Target, NADH dehydrogenase [ubiquinone] 1 alpha subcomplex subunit 2: MASVARRFPQHLKELRIHLCQRSPASEGARDWVKTQYVDIKKANPRFPILIRECSGVQPKVYARYEFGQEASADMTGFTTKQVSETIQSLVAQQPK

Starting nanobody, numbered sequentially along its chain: EVQLVESGGGVVQPGGSLRLSCAASGFTFDIYSMSWVRQAPGKGPEWVSSIISVSGAKLYADSVKGRFTISRDNSKNTLYLQMNSLRPEDTALYYCARDEFIEEDDVLTNTFAHSSQGTLVTVSS

Co-folded model of the target and the binder:
Amino acid sequence: MASVARRFPQHLKELRIHLCQRSPASEGARDWVKTQYVDIKKANPRFPILIRECSGVQPKVYARYEFGQEASADMTGFTTKQVSETIQSLVAQQPK
Amino acid sequence: EVQLVESGGGVVQPGGSLRLSCAASGFTFDIYSMSWVRQAPGKGPEWVSSIISVSGAKLYADSVKGRFTISRDNSKNTLYLQMNSLRPEDTALYYCARDEFIEEDDVLTNTFAHSSQGTLVTVSS
């Protein structure tokens, strides 16, 4: 798999990541934020990446593309590596 | 030679269900991520869902989330799409594709380089 620090495509407009600050189900998502977010933001300095921490939520990633298209993936119970693969795959989709 | 053959399309009433199957041959199925794509009459292709080979992660377009479920059986080299609560706007030619990722200027994209011919799903009263 290619590095998660790569540039995002122009048709991708926003990423949102929901996770629980404490639950085991979000451990991989929390670790992804801790270890990989900064490098990705440096590679994409104007790209909005919104991290939402809420008690009791299952970890999910949402992508918004141009023309209002959206997609998402559940990351419940994923390791950091699985979270990284999920985000990279979602980023690589071309909804239209 | 990569071959993908899908089945399970048909005519169904709104609110109904269908299950699509995609039989794969000519490649090592379990190491490739797979996708479903649909094309409504007079429209361009629309990505519907993907399943990642290593993690099993399931990705859904918002238009189908909660109604469609992607799955695979690596022992049978078969990809599935369970479609519930079907609506008239789901009417389309559905085809499966092997994900092919290319990288240009550090941007990774899925090209869907190998795809099936499709199975028609018609949702009408």
């Amino acid at each position: 798999m290619a590095s998660v620090a790569r540039r995002f495509p122009q048709h991708l407009k926003e990423l949102r990541i929901h996770l629980c600050q404490r639950s085991p189900a979000s451990e991989g998502a929390r670790d992804w934020v801790k270890t990989q977010y900064v490098d990705i933001k440096k590679a994409n300095p104007r790209f909005p990446i919104l991290i939402r921490e809420c008690s009791g939520v299952q970890p999910k990633v949402y992508a918004r593309y141009e023309f209002g298209q959206e997609a998402s993936a559940d990351m419940t119970g994923f390791t950091t590596k699985q979270v990284s693969e999920t985000i990279q795959s979602l980023v690589a989709q071309q909804p239209k | 030679e990569v071959q993908l053959v899908e089945s399970g399309g048909g005519v169904v009433q709104p609110g109904g269900s269908l299950r699509l199957s995609c039989a794969a041959s000519g490649f090592t199925f379990d190491i490739y991520s797979m996708s479903w794509v649909r094309q409504a009459p007079g429209k361009g292709p629309e990505w519907v869902s993907s399943i990642i080979s290593v993690s099993g992660a399931k990705l859904y377009a918002d238009s189908v989330k909660g109604r469609f479920t992607i799955s695979r059986d690596n022992s049978k080299n078969t990809l599935y799409l369970q479609m519930n609560s079907l609506r008239p706007e789901d009417t389309a030619l559905y085809y499966c594709a092997r994900d092919e990722f290319i990288e240009e200027d550090d941007v990774l994209t899925n090209t869907f380089a190998h795809s099936s011919q499709g199975t028609l799903v018609t949702v009408s009263s």

The site spans a target helix (Gln82 to Ala92), the tail after it, a strand around Ser72 and a basic loop carrying Arg6 and Arg7. The nanobody meets it with its framework and two binding loops, CDR2 and CDR3. Every structure and binding outcome here is computed, with nothing measured. Each candidate is compared with the reference, the best design so far.

Q: What does I52V+L108H do to the starting design?

A: Predicted binding is far weaker. Binder Ile52 rests against target Thr86 and Ser89, and binder Leu108 against target Gln88 and Ala92. Valine is shorter and histidine more polar, so either swap may loosen the grip on the helix, though the candidate has no reliable pose to confirm this.

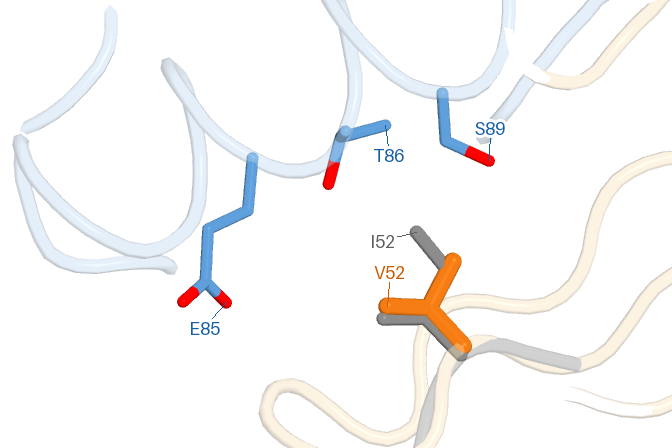
I52V beside target Glu85, Thr86 and Ser89, with the old side chain gray, the new one orange and target residues blue. Dashes in these pictures mark polar contacts in a single prediction; some don't hold up in repeat predictions, and the text doesn't count them.

Q: How does D105A+V107I, in CDR3, fare?

A: It makes predicted binding much weaker, with no dependable pose. Binder Asp105 has a backbone hydrogen bond with target Arg7, while binder Val107 touches target Arg7, Phe8 and Pro9. Removing an acid near this basic loop may cost attraction, and isoleucine may crowd it.

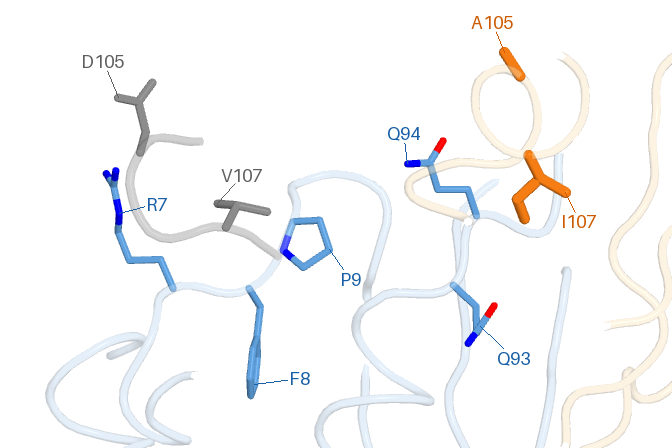
D105A+V107I with target Arg7, Phe8 and Pro9.

Q: What follows from L59T+E103D?

A: Far weaker binding is predicted, and the placement becomes uncertain. Binder Leu59 bridges strand and helix at target Ala73, Ser89 and Leu90, and binder Glu103 forms a salt bridge with target Arg6. Threonine offers less nonpolar surface, while aspartate keeps the charge but may lack the reach.

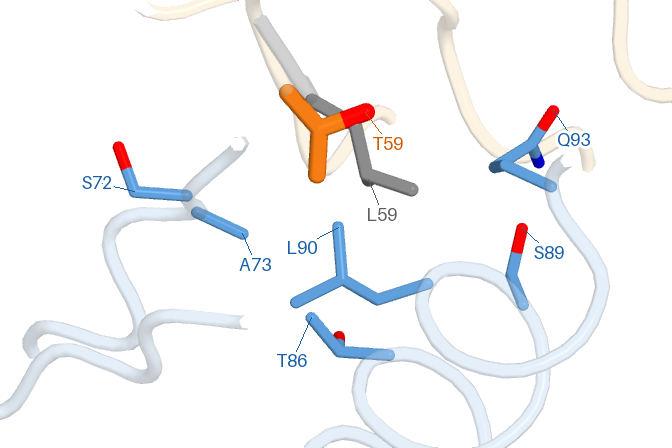
L59T among target Ala73, Ser89 and Leu90.

Q: How does I52L+A113P compare with the start?

A: Predicted binding is far stronger, and this candidate becomes the reference. Binder Leu52 still touches target Ser89 but trades target Thr86 for Glu85. Binder position 113, late in CDR3, has no steady contact before or after. Elsewhere, binder Trp47 gains a backbone hydrogen bond with target Pro95, and binder Asn110 settles against target Ala92. Leucine may fit the helix better, or proline may stiffen CDR3; their shares cannot be separated.

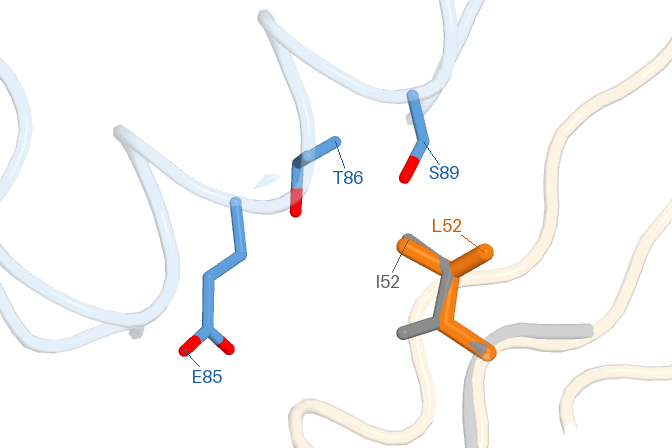
I52L beside target Glu85, Thr86 and Ser89.

Q: What happens with N110V+F112R, in CDR3?

A: Stronger binding is predicted, so both swaps join the reference. Binder Val110 stays against target Ala92, although the asparagine's hydrogen bonds to that residue's backbone and to target Gln93 are gone. Binder Arg112 now bonds to target Gln93, where phenylalanine had no lasting contact. The pair may usefully divide the nonpolar and polar work.

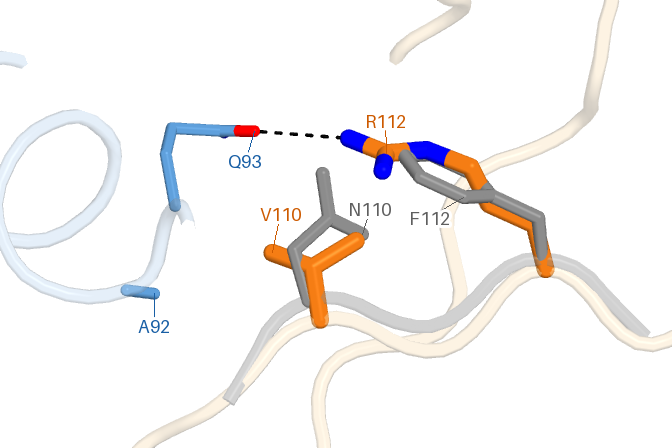
N110V+F112R with target Ala92 and Gln93.

Q: What is the effect of F101V+L108Y?

A: Predicted binding is weaker, and neither swap is kept. Binder Phe101 covers target Ser89 and Ala92, whereas valine makes no steady contact. Binder Leu108 touches target Arg6, Gln88 and Ala92, but tyrosine retains only Arg6. The lost helix coverage probably outweighs a new contact between binder Leu59 and target Gln93.

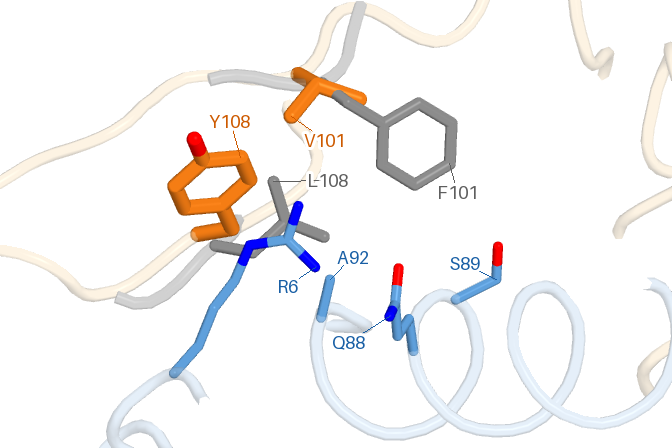
F101V+L108Y with target Arg6, Gln88, Ser89 and Ala92.

Q: Where does S50Y+V107E lead?

A: It leads to much weaker predicted binding and no trustworthy pose. Binder Ser50, at the edge of CDR2, only grazes target Gln93, and tyrosine may not fit there. Binder Val107 lies against target Arg7 and Pro9; glutamate could complement the arginine but may spoil the nonpolar packing.

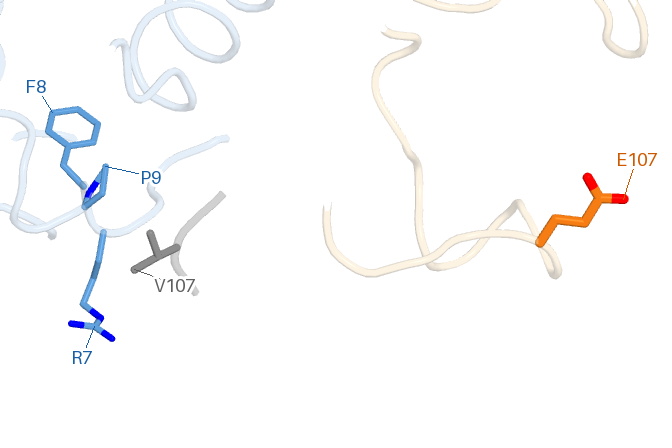
V107E beside target Arg7, Phe8 and Pro9.

Q: What about S50E+R112T?

A: Predicted binding is far weaker, and the model cannot place the candidate reliably. Threonine is probably too short to keep binder Arg112's hydrogen bond to target Gln93. Glutamate may also bury a charge where binder Ser50 brushes that same residue.

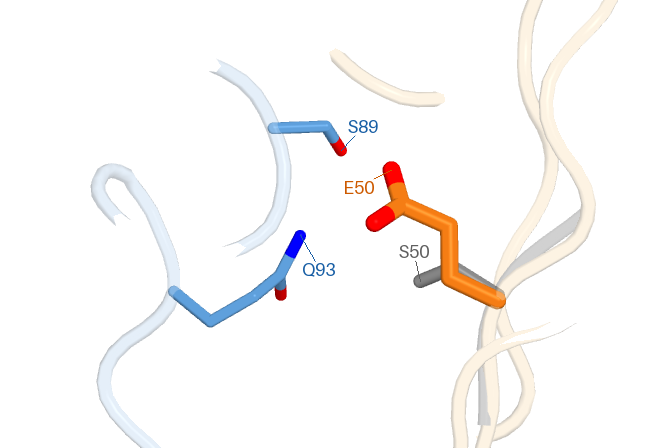
S50E near target Ser89 and Gln93.

Q: How does E103D+T109A turn out?

A: The prediction is much weaker binding, without a settled pose. Binder Thr109 hardly meets target Ala92, whereas binder Glu103 pairs with target Arg6. Both candidates with Asp103 so far fare badly, suggesting that the salt bridge needs glutamate's length, though neither isolates that swap.

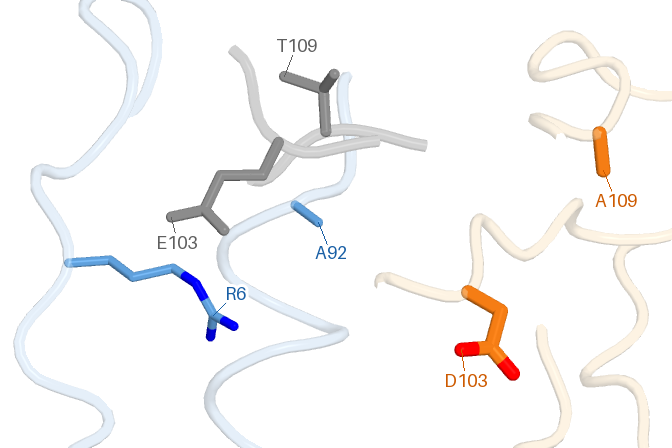
E103D+T109A with target Arg6 and Ala92.

Q: What does D106Q+R112K do?

A: It leaves predicted binding far weaker and the pose unresolved. Binder Asp106 bonds backbone to backbone with target Arg7, so its side chain may matter through charge or loop shape. Lysine keeps binder Arg112's charge but lacks its broad hydrogen-bonding group, which may suit target Gln93 better.

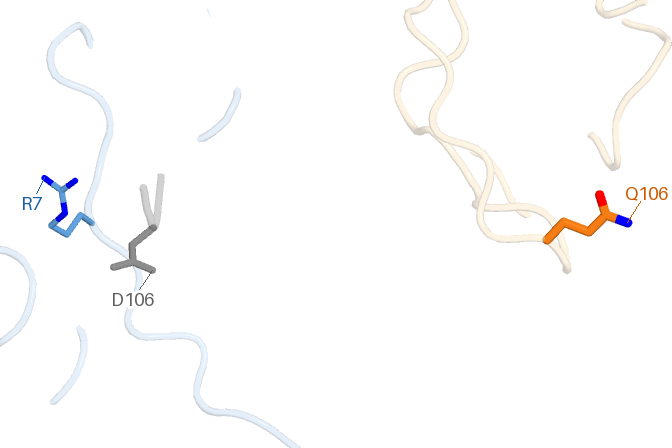
D106Q beside target Arg7.

Q: How does S55H+V110F compare with the reference?

A: Its predicted binding is much weaker. Binder Ser55 and Val110 sit at opposite ends of the helix, on target Gln82 and Ala92 respectively. Rings may be too bulky at these spots, but no reliable pose shows whether either clashes.

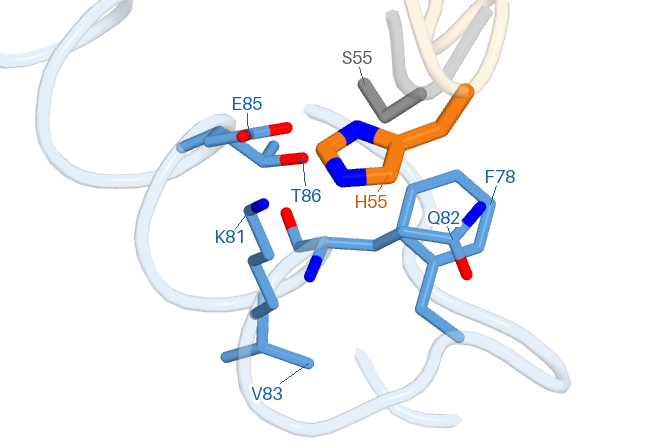
S55H near target Gln82, Glu85 and Thr86.

Q: What comes of A57K+V110K?

A: Binding is predicted to be far weaker, with no clear placement. Binder Ala57, in CDR2, nestles against target Phe78 and Thr86, and binder Val110 against target Ala92. Long, charged lysines seem poorly matched to these largely nonpolar contacts.

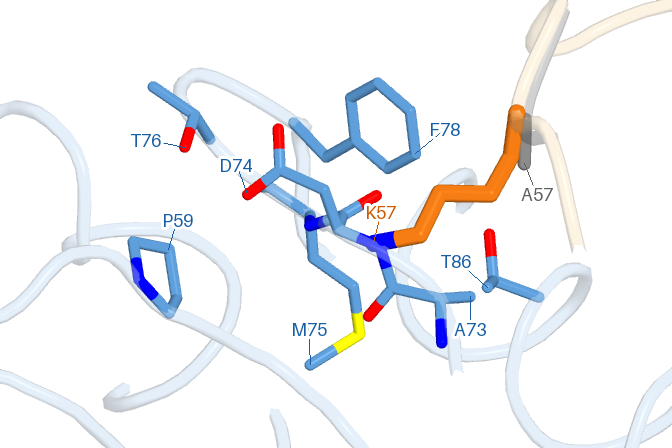
A57K with target Asp74, Phe78 and Thr86.

Q: How does L52Q+V54N, in CDR2, fare?

A: Predicted binding becomes much weaker, and no convincing pose emerges. Binder Leu52 leans on target Ser89, while binder Val54 skims target Glu85. Replacing both with amides may remove useful nonpolar cover from the helix.

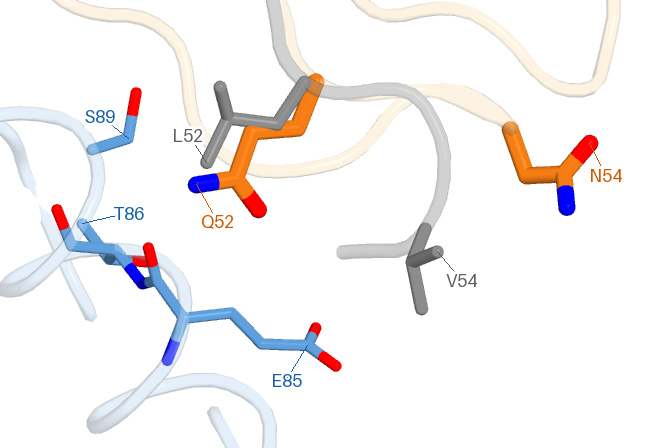
L52Q+V54N beside target Glu85, Thr86 and Ser89.

Q: And V54G+A57S?

A: This candidate has far weaker predicted binding and an uncertain pose. Binder Val54's contact with target Glu85 is marginal, so glycine may act by making CDR2 floppier. Serine adds a hydroxyl where binder Ala57 meets target Phe78 and Thr86, perhaps without a bonding partner.

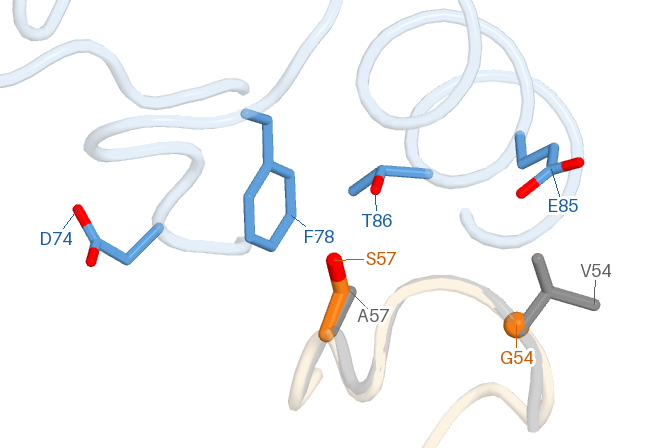
V54G+A57S with target Phe78, Glu85 and Thr86.

Q: What is the result of D106Q+V110R?

A: Predicted binding is much weaker. Binder Gln106 touches target Arg6 in place of aspartate's backbone bond with target Arg7. Binder Arg110 hydrogen-bonds to target Gln93 but gives up valine's contact with target Ala92. Binder Phe101 and Leu108 also lose target Ser89 and Gln88 respectively, suggesting that CDR3 sits less snugly on the helix.

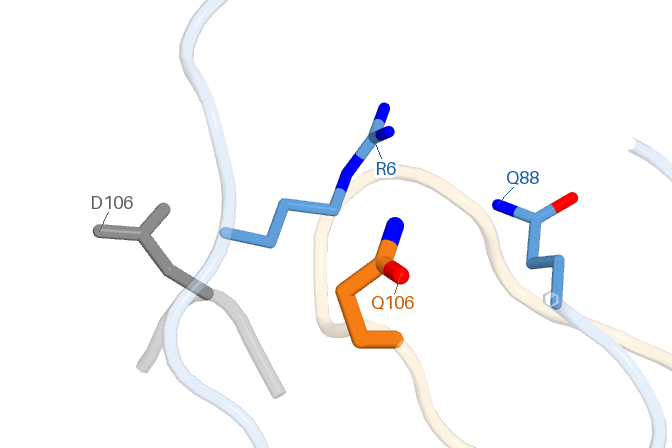
D106Q with target Arg6 and Gln88.

Q: What happens with S55G+A57Y?

A: Far weaker binding is expected, and the complex cannot be modelled with confidence. Glycine strips the side chain from binder Ser55, which touches target Gln82. Tyrosine may overfill the space that binder Ala57 occupies beside target Phe78 and Thr86.

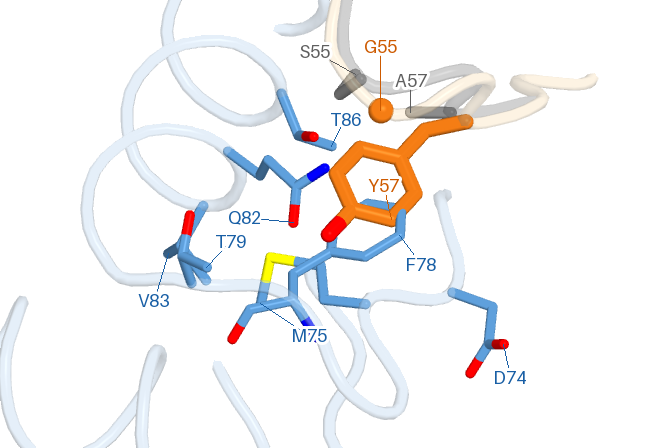
S55G+A57Y near target Phe78, Gln82 and Thr86.

Q: How does K58R+L59S perform?

A: Predicted binding is far weaker, with no firm pose. Binder Lys58 only brushes target Ser72, Ala73 and Asp74. The likelier cause is the loss of binder Leu59's packing against target Ala73, Ser89 and Leu90, consistent with the earlier threonine candidate, although both carry a second swap.

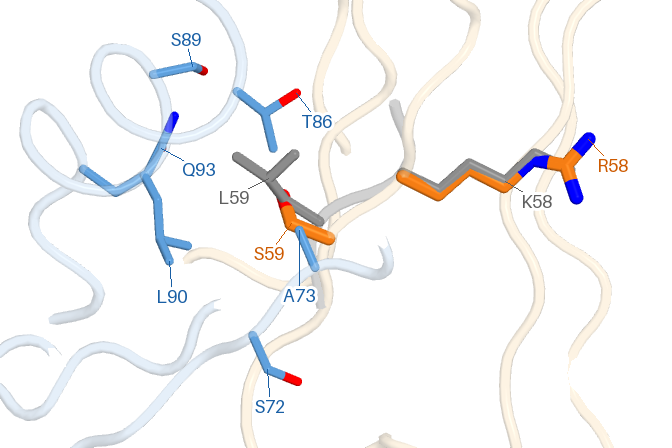
K58R+L59S with target Ser72, Ala73, Ser89 and Leu90.

Q: What does F101Y+R112F bring?

A: It brings much weaker predicted binding. Binder Tyr101 keeps the contact with target Ala92 and hydrogen-bonds to target Ser89, where phenylalanine simply packed. Binder Phe112 merely grazes target Gln93, losing arginine's hydrogen bond. Target Glu85 gains packing from binder Leu52 and hydrogen bonds from binder Ser55, while binder Glu46 leaves target Lys96. The new bonds apparently fail to offset the losses at the tail, though the contacts do not fully explain so large a drop.

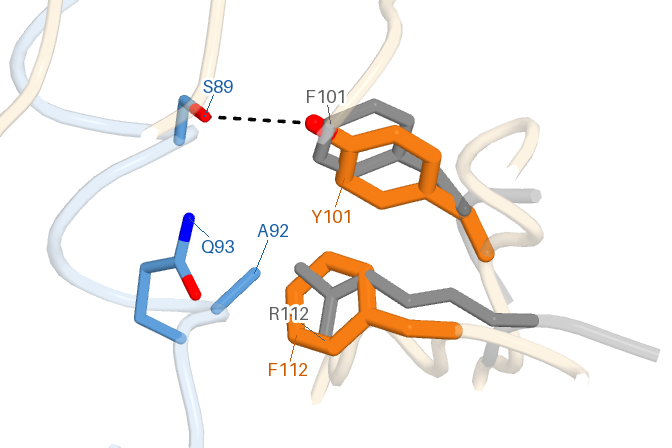
F101Y+R112F with target Ser89, Ala92 and Gln93.

The best design overall carries I52L+N110V+F112R+A113P, with far stronger predicted binding than the start and a confidently modelled interface.

Its sequence: EVQLVESGGGVVQPGGSLRLSCAASGFTFDIYSMSWVRQAPGKGPEWVSSILSVSGAKLYADSVKGRFTISRDNSKNTLYLQMNSLRPEDTALYYCARDEFIEEDDVLTVTRPHSSQGTLVTVSS

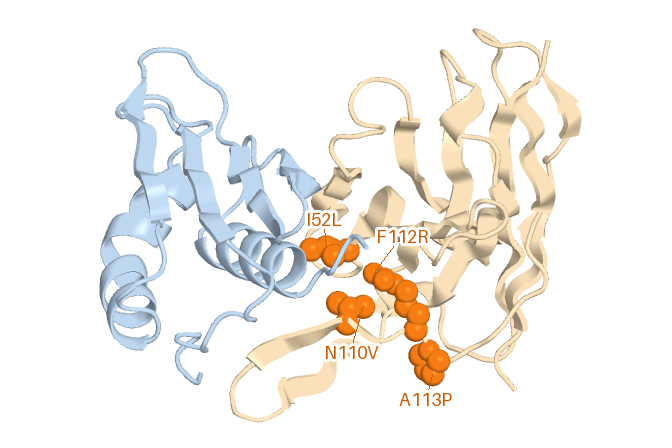
The whole final complex, with the target pale blue, the binder pale orange and side chains that differ from the start as orange spheres.

The predictions favor a binder that covers the target helix with well-fitted, mostly nonpolar side chains: leucines at binder positions 52, 59 and 108, phenylalanine at 101, a compact valine at 110, and small Ser55 and Ala57. At the target's basic loop they favor binder Glu103 for the salt bridge, Asp105 and Asp106 for backbone bonds and nearby negative charge, and Val107 for packing. At the tail, binder Arg112 and Trp47 hydrogen-bond to target Gln93. Binder Tyr60 and Asp62 pair with the target strand's backbone, though they, like Trp47, are never varied.

Because the swaps all come in pairs, preferences at single positions remain inferences. With that limit, the predictions argue against bulk at binder positions 50, 55, 57 and 110, polar replacements for the leucines, shortening or neutralizing the CDR3 acids that face the basic loop, and giving up helix packing for an extra hydrogen bond.